The target, a protein kinase from Hyphomicrobiales (possibly a single domain of it): MSLQKLARELDETARQTALMVEGVTEALEILAESPASQDASVRNAVQLIITALQGQDRIEQRCHNMALAVRQFALLPPTAPDSVYDEIWSSLTLDELRVPSLSGIAARHSHGEAELF

The starting design, a minibinder of 79 residues: SLDFNTMMNALRVTKSSFLFHYNPEISEEVKEIKRKAALEQLEELKAYFEREAKSDDPRVSDDAKRFLEMVQLMIKVLN

This is the structural model for those sequences.
């Protein structure tokens, strides 16, 4: 059960990374097609890249926090109850891993349907 | 699966390359030094993602293709 949460949060990290790459790629397509003299196109692409990369620090924090959790899980006996895993998750510093209602996965799950945003 | 550190490095190198390339406050001499260094790193990343794009695991190959496209575009912008 707790390892299923780890798998879901890793999948969410991959999703956030893919969205970031897609945004950066969109901006680079604009720049690769635009002459350097088009200041408005360059400013638009700069904003797109800044927007796409706003999540990079968060993604690195997600990975750091999950690594801390995994290192603690590795110390547990195979018979450890789920409540011990839940305590480890609750000890992390990143709210979206600690508090389920703040997770992108938790938000999509509580709606019960595909998100279109 | 794709190496996470390599994925983050691809984003980091792409971000750094974009910022120096379009920064008017950086001299053309400094831009040329940074451009050469960035192209070396981008070519290594390209080779890595080309290999991973051939993976039998569709999650790996799909993500590798996304990173490959990004890296190839950054190389094009710098050239």
């Amino acid at each position: 059960m707790s390892l299923q949460k780890l798998a879901r949060e890793l999948d969410e990290t991959a999703r956030q990374t893919a969205l970031m790459v897609e945004g950066v790629t969109e901006a680079l397509e604009i720049l690769a097609e635009s002459p350097a003299s088009q200041d408005a196109s360059v400013r638009n692409a700069v904003q797109l890249i800044i927007t796409a990369l706003q999540g990079q620090d968060r993604i690195e924090q997600r990975c750091h926090n999950m690594a801390l959790a995994v290192r603690q899980f590795a110390l547990l006996p195979p018979t450890a109850p789920d409540s011990v895993y839940d305590e480890i998750w609750s000890s992390l510093t990143l709210d979206e891993l600690r508090v389920p209602s703040l997770s992108g996965i938790a938000a999509r799950h509580s709606h019960g349907e595909a998100e279109l945003f | 699966s794709l190496d996470f550190n390599t994925m983050m490095n691809a984003l980091r190198v792409t971000k750094s390359s974009f910022l120096f390339h379009y920064n008017p406050e950086i001299s053309e001499e400094v831009k040329e030094i940074k451009r050469k260094a960035a192209l070396e790193q981008l070519e290594e990343l390209k080779a890595y993602f080309e290999r991973e794009a051939k993976s039998d695991d569709p999650r790996v190959s799909d993500d590798a293709k996304r990173f490959l496209e990004m890296v190839q575009l950054m190389i094009k912008v710098l050239n």

The site was a helical, largely hydrophobic surface of the target, running from Ala14 to Glu33 and from Val42 to Cys63, with several glutamates among the nonpolar residues. The binder met it with two helices. Helix 1, from Phe4 to Tyr22, lay mostly against the second stretch, while helix 3, from Arg66 to Val77, followed the first.

Every structure and binding effect described here was predicted by computation, not measured. In each round, a script made one substitution in the parent sequence, meaning the best design up to that point, and the variant was ranked against that parent.

The first round tried L11R in helix 1, which was computed to be unfavorable. The binder's Leu11 had rested against the target's Met20, and with arginine there the binder could not be placed reliably. A long, charged side chain was probably a poor partner for methionine, since it would give up contact with water and get little in return. Leucine stayed.

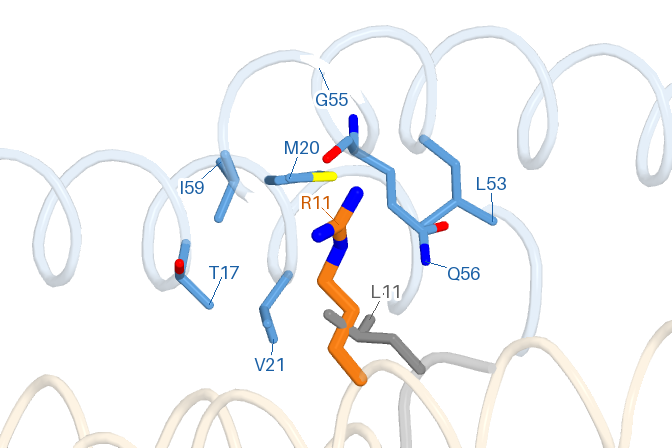
Close-up of L11R, with the old side chain in gray, the new one in orange, and target residues including Met20, Leu53 and Gln56 in blue. Each close-up shows one of several predicted models, with close polar atoms joined by dashes; the description keeps to bonds found in a majority of the models.

In round two, H21L was computed to be neutral, and the parent sequence was kept. Although position 21 belonged to the binder's helix 1, neither histidine nor leucine made lasting contact with the target. Adding hydrophobic surface tends to do little for an interface when it has nothing to touch.

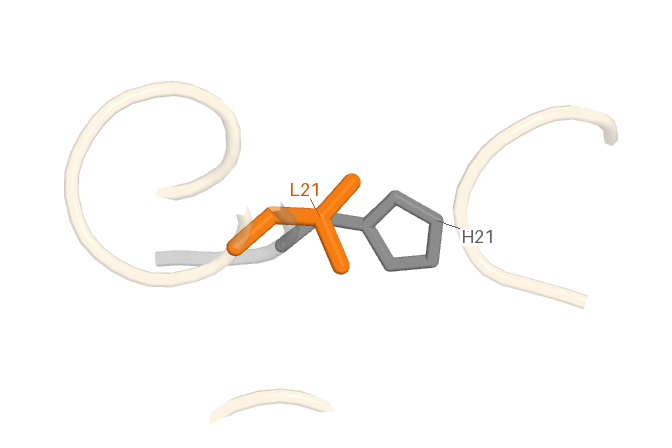
Close-up of H21L, with no target residue near enough to be drawn.

F4Y, near the start of helix 1, made no appreciable computed difference in round three and was not adopted. The binder's Phe4 had touched the target's Ile59 and Cys63, whereas tyrosine kept only Cys63. The aromatic ring common to both may have been enough at this end of the interface.

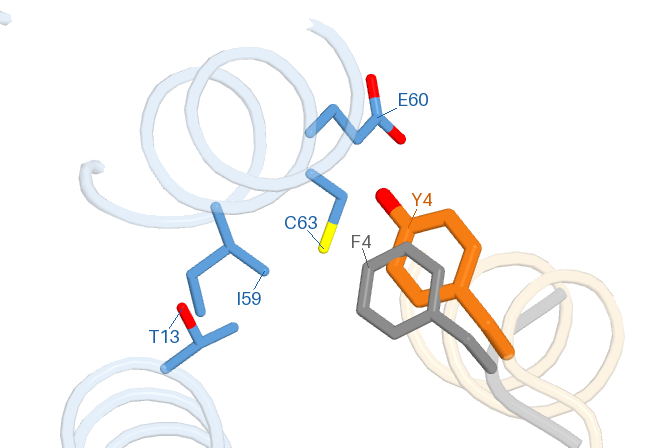
F4Y beside the target's Thr13, Ile59, Glu60 and Cys63.

Round four moved to helix 3 with M70L, and the computed effect was unfavorable. The binder's Met70 had nestled against the target's Val21 and Val24, but the variant gave no dependable model of the complex. Leucine is also hydrophobic, yet it is shorter and branched, so the difficulty may have been one of shape. Methionine was retained.

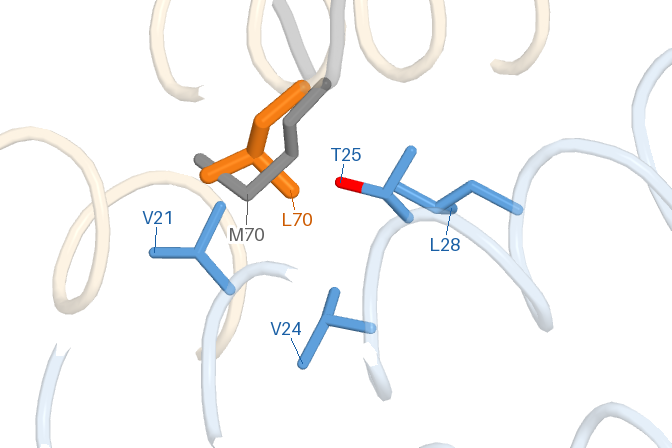
M70L with the target's Val21, Val24, Thr25 and Leu28.

L73I, one turn further along, was computed to be unfavorable in round five and was dropped. The binder's Leu73 had lain across the target's Leu28 and Glu29; with isoleucine, the binder's position became uncertain. These side chains are isomers, which suggests that moving the branch closer to the backbone disturbed either the fit or the helix itself.

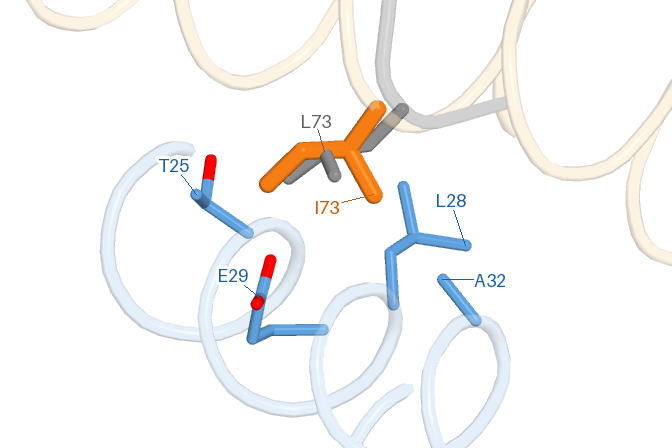
L73I with the target's Thr25, Leu28, Glu29 and Ala32.

Round six returned to position 70 with M70F, a substitution computed to be unfavorable. No trustworthy arrangement emerged to show how phenylalanine would meet the target's Val21 and Val24. As both a branched chain and a rigid ring had fared worse, the slender, flexible shape of methionine seemed to matter, and it remained in the parent sequence.

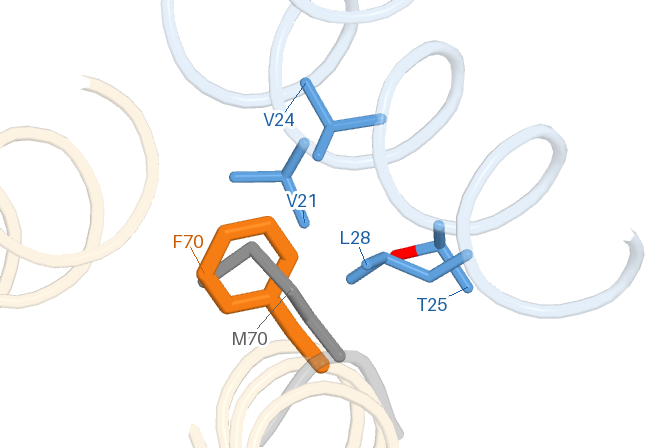
M70F beside the target's Val21, Val24, Thr25 and Leu28.

For L11E, in round seven, the computed outcome was unfavorable, so leucine again stayed. Where the parent had a defined contact with the target's Met20, the variant had no well-defined placement. Charges of both signs had now done poorly at binder position 11, pointing to a need for nonpolar character.

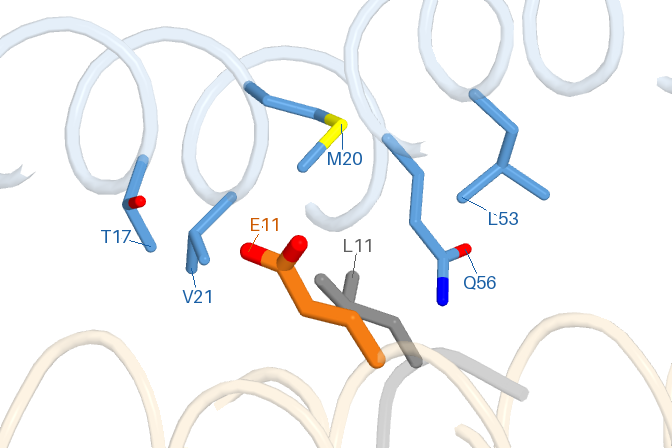
L11E among the target's Thr17, Met20, Val21, Leu53 and Gln56.

Round eight introduced F18W in helix 1 and was computed to be unfavorable. The binder's Phe18 had sat among the target's Leu31, Val46 and Ile49, and tryptophan left the modelled complex in doubt. Its larger double ring may not have fitted this cluster, although no particular clash could be identified. The parent was unchanged.

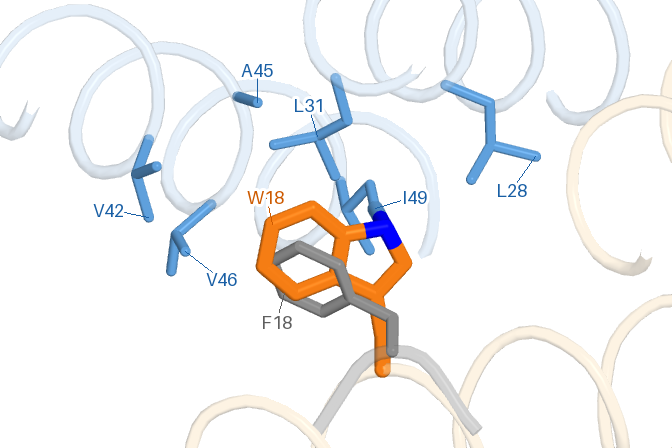
F18W with target residues including Leu31, Val42, Val46 and Ile49.

Y22R, at the far end of helix 1, was computed to be unfavorable in round nine and was set aside. The binder's Tyr22 had covered the target's Leu31 and Val42, while the arginine variant found no convincing position. Those nonpolar residues presumably suited a broad aromatic face better than a flexible chain ending in a charge.

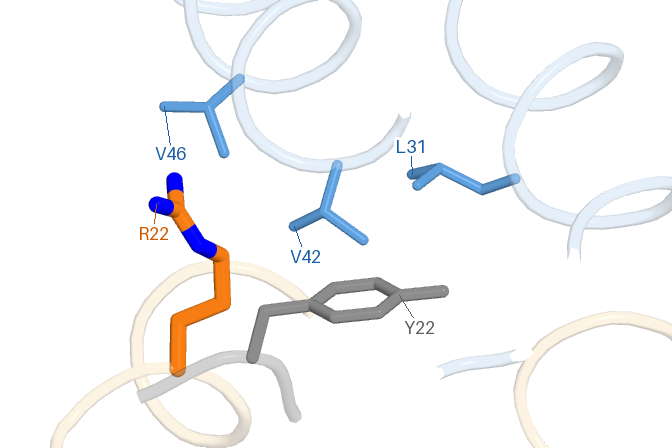
Y22R, with the variant laid onto the earlier design's pose, beside the target's Leu31, Val42 and Val46.

Round ten made E69R in helix 3, which was computed to be strongly favorable. The binder's Glu69 had touched the target's Thr25, but it had also held a negative charge close to the target's Glu29. Arginine formed a salt bridge with that same glutamate, and elsewhere the binder's Met8 gained contact with the target's Glu60. Relief of charge repulsion was a likely cause, though this round alone could not separate it from the new attraction. The variant became the parent sequence.

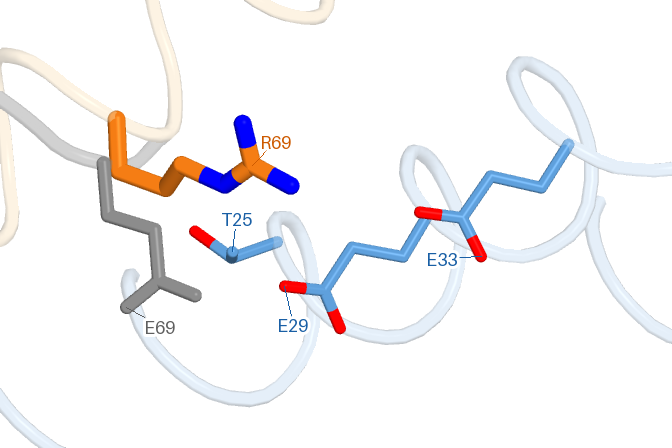
E69R with the target's Thr25, Glu29 and Glu33.

Round eleven repeated F4Y on this new parent, where it was computed to be neutral. Tyrosine again kept the target's Cys63 and gave up Ile59, and this time the binder's Met8 also lost touch with the target's Glu60. Some contacts could evidently come and go with little predicted consequence. Phenylalanine was kept.

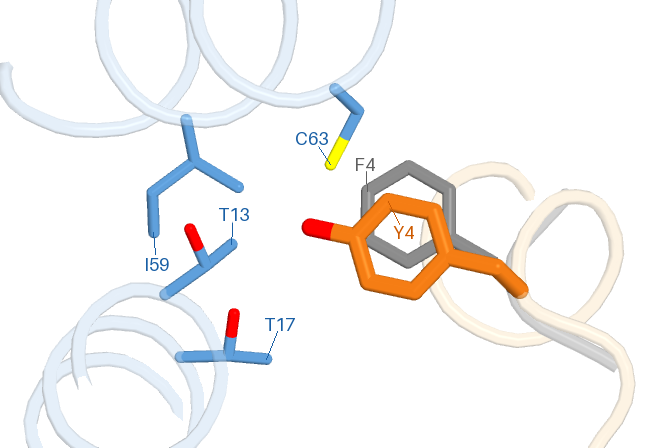
F4Y beside the target's Thr13, Thr17, Ile59 and Cys63.

In round twelve, the computed effect of D63M in helix 3 was favorable. The binder's Asp63 had made no persistent contact, whereas methionine reached the target's Ala14, Thr17 and Ala18. The binder's Arg66 also settled against that Ala18, and its Phe4 against the target's Glu60. Small residues leave room on a helix surface, and a long nonpolar side chain probably filled it as a short, charged one could not. D63M was carried forward alongside E69R.

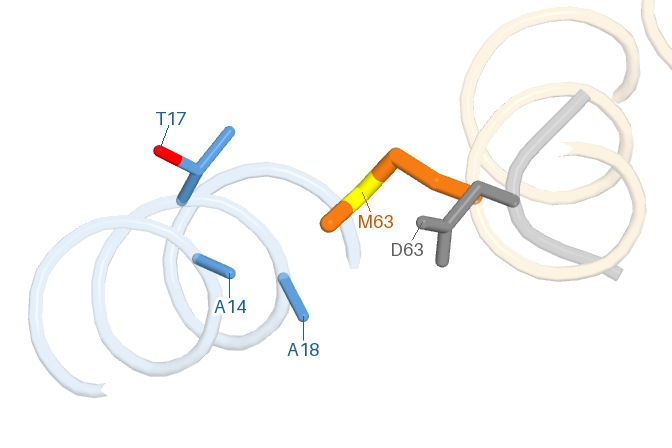
D63M with the target's Ala14, Thr17 and Ala18.

F18I followed in round thirteen and was computed to be favorable. Isoleucine kept the target's Val46 and Ile49 but no longer reached Leu31. Meanwhile, the binder's Leu19 gained contact with the target's Ile50, and its Tyr22 with the target's Val46. The smaller side chain may have let its neighbors sit closer, a reading consistent with the poorer result for bulky tryptophan. It was therefore worth looking beyond the substituted residue's own contacts. F18I joined the parent sequence.

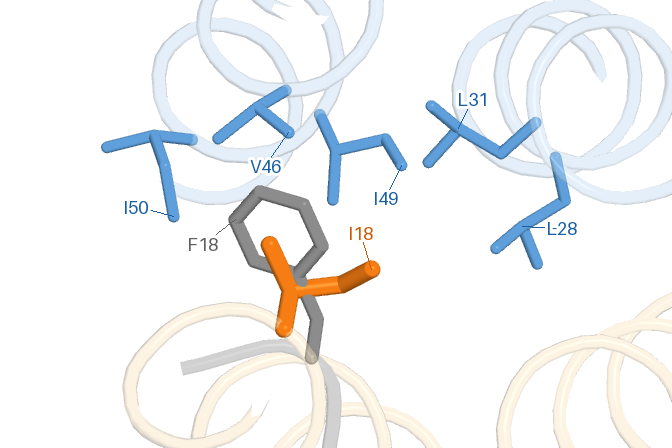
F18I among the target's Leu28, Leu31, Val46, Ile49 and Ile50.

Round fourteen tested R69M, which was computed to be neutral. Methionine gave up the salt bridge to the target's Glu29 and leaned on the target's Thr25 instead. Because an uncharged residue did about as well as arginine, the large gain in round ten probably owed much to removing the binder's glutamate, though methionine's contact may also have offset the lost bridge. Arginine stayed in the parent.

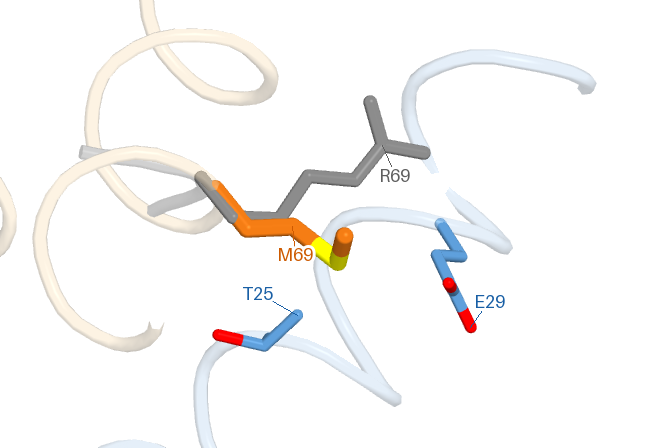
R69M beside the target's Thr25 and Glu29.

With L11Y in round fifteen, the computed result was unfavorable. In this parent, the binder's Leu11 touched the target's Met20, Leu53 and Gln56. Tyrosine kept them all, added the target's Val21 and formed a hydrogen bond to the backbone of the target's Thr17, so the contacts did not explain the decline. Accommodating a larger ring with a polar tip may have cost more than those additions returned. Leucine was retained.

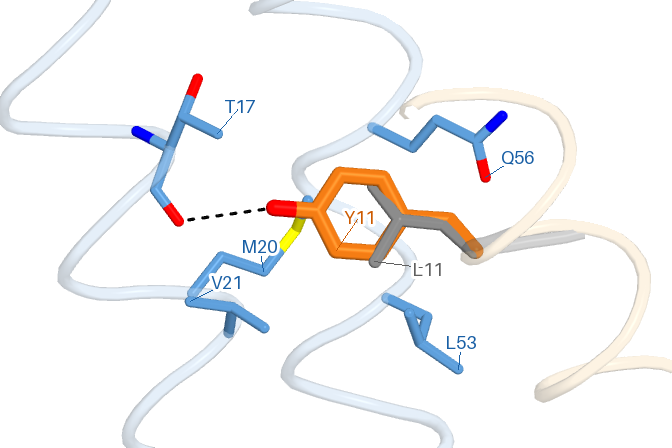
L11Y among the target's Thr17, Met20, Val21, Leu53 and Gln56.

Y22M was computed to be unfavorable in round sixteen and was not kept. The binder's Tyr22 had spanned the target's Leu31, Val42 and Val46, of which methionine reached only Val46. Taken with the arginine variant, this suggested that the breadth of the ring mattered, and that a flexible chain could not replace it even when nonpolar.

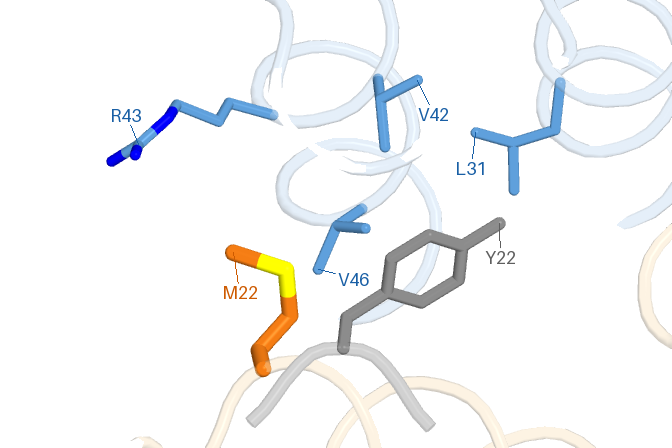
Y22M with the target's Leu31, Val42, Arg43 and Val46.

Round seventeen placed V77D near the end of helix 3, and it was computed to be strongly unfavorable. The binder's Val77 had been tucked against the target's Leu31 and Ala32, while aspartate held no stable contact. The binder also shifted on the target, so that in helix 1 its Met8, Leu11 and Ile18 parted from the target's Ile59, Gln56 and Val46, respectively. A charge facing a nonpolar patch had apparently unseated an anchor for the wider interface. Valine stayed.

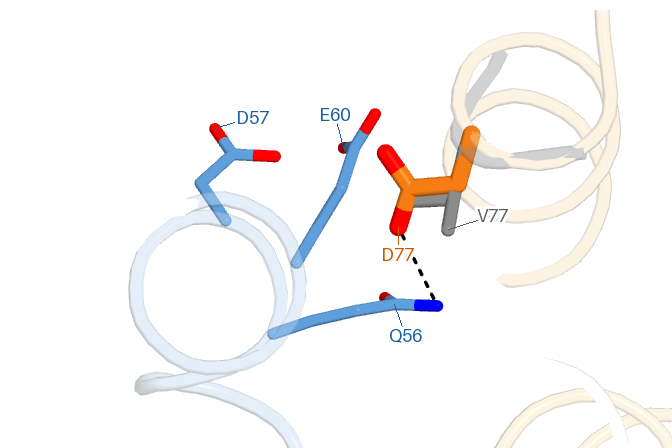
V77D, with the old binder laid onto the new pose and the target's Gln56, Asp57 and Glu60 drawn.

In round eighteen, K76N in helix 3 was computed to be neutral, leaving the parent as it was. The binder's Lys76 had touched the target's Ala32 and formed a salt bridge with its Glu33, and asparagine did neither. Salt bridges at the edge of an interface often add little because water competes for both charges, which may have been the case here.

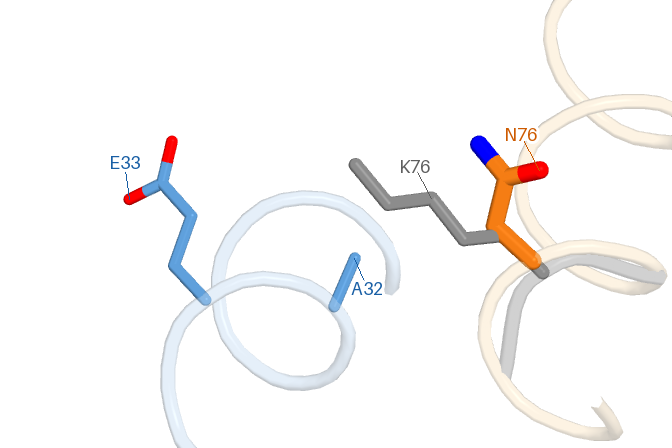
K76N beside the target's Ala32 and Glu33.

The best design overall was thus the variant from round thirteen, carrying E69R, D63M and F18I. It was computed to be far more favorable than the starting design, and its interface was predicted with confidence.

The final sequence: SLDFNTMMNALRVTKSSILFHYNPEISEEVKEIKRKAALEQLEELKAYFEREAKSDDPRVSDMAKRFLRMVQLMIKVLN

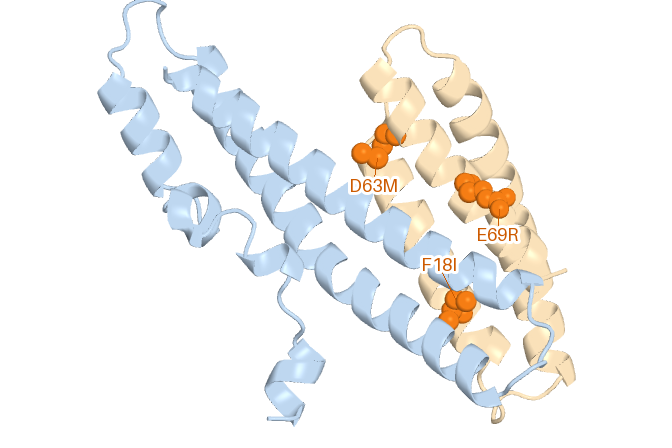
The whole final complex, with the target in pale blue, the binder in pale orange, and the side chains that differ from the start as orange spheres.

Against this target, the predictions favored closely fitted nonpolar side chains along both contacting helices. On the binder's helix 1, they favored leucine at position 11 against the target's Met20 and Leu53, a compact isoleucine at 18 against Val46 and Ile49, and the tyrosine ring at 22 across Leu31, Val42 and Val46. On helix 3, they favored methionine at 63 over the target's Ala14, Thr17 and Ala18, methionine at 70 against Val21 and Val24, leucine at 73 against Leu28, and valine at 77 against Leu31 and Ala32. Binder position 69 did about equally well with arginine or methionine, and positions 4, 21 and 76 tolerated the substitutions tried.

The binder's Met8, Lys15, Leu19, Phe67 and Met74 also lined the modelled interface, and its Arg12 and Arg66 paired with the target's Glu60 and Glu22. None of these was varied, so their importance remained untested.

The predictions weighed against a negative charge at binder position 69, beside the target's Glu29, and against the charged residues tried at 11, 22 and 77. They also disfavored larger rings at 11, 18 and 70, loss of the ring at 22, and altered branching at 70 and 73. At these positions, hydrophobicity alone was not enough, and the favored side chains appeared to be those whose size and shape matched the target surface opposite them.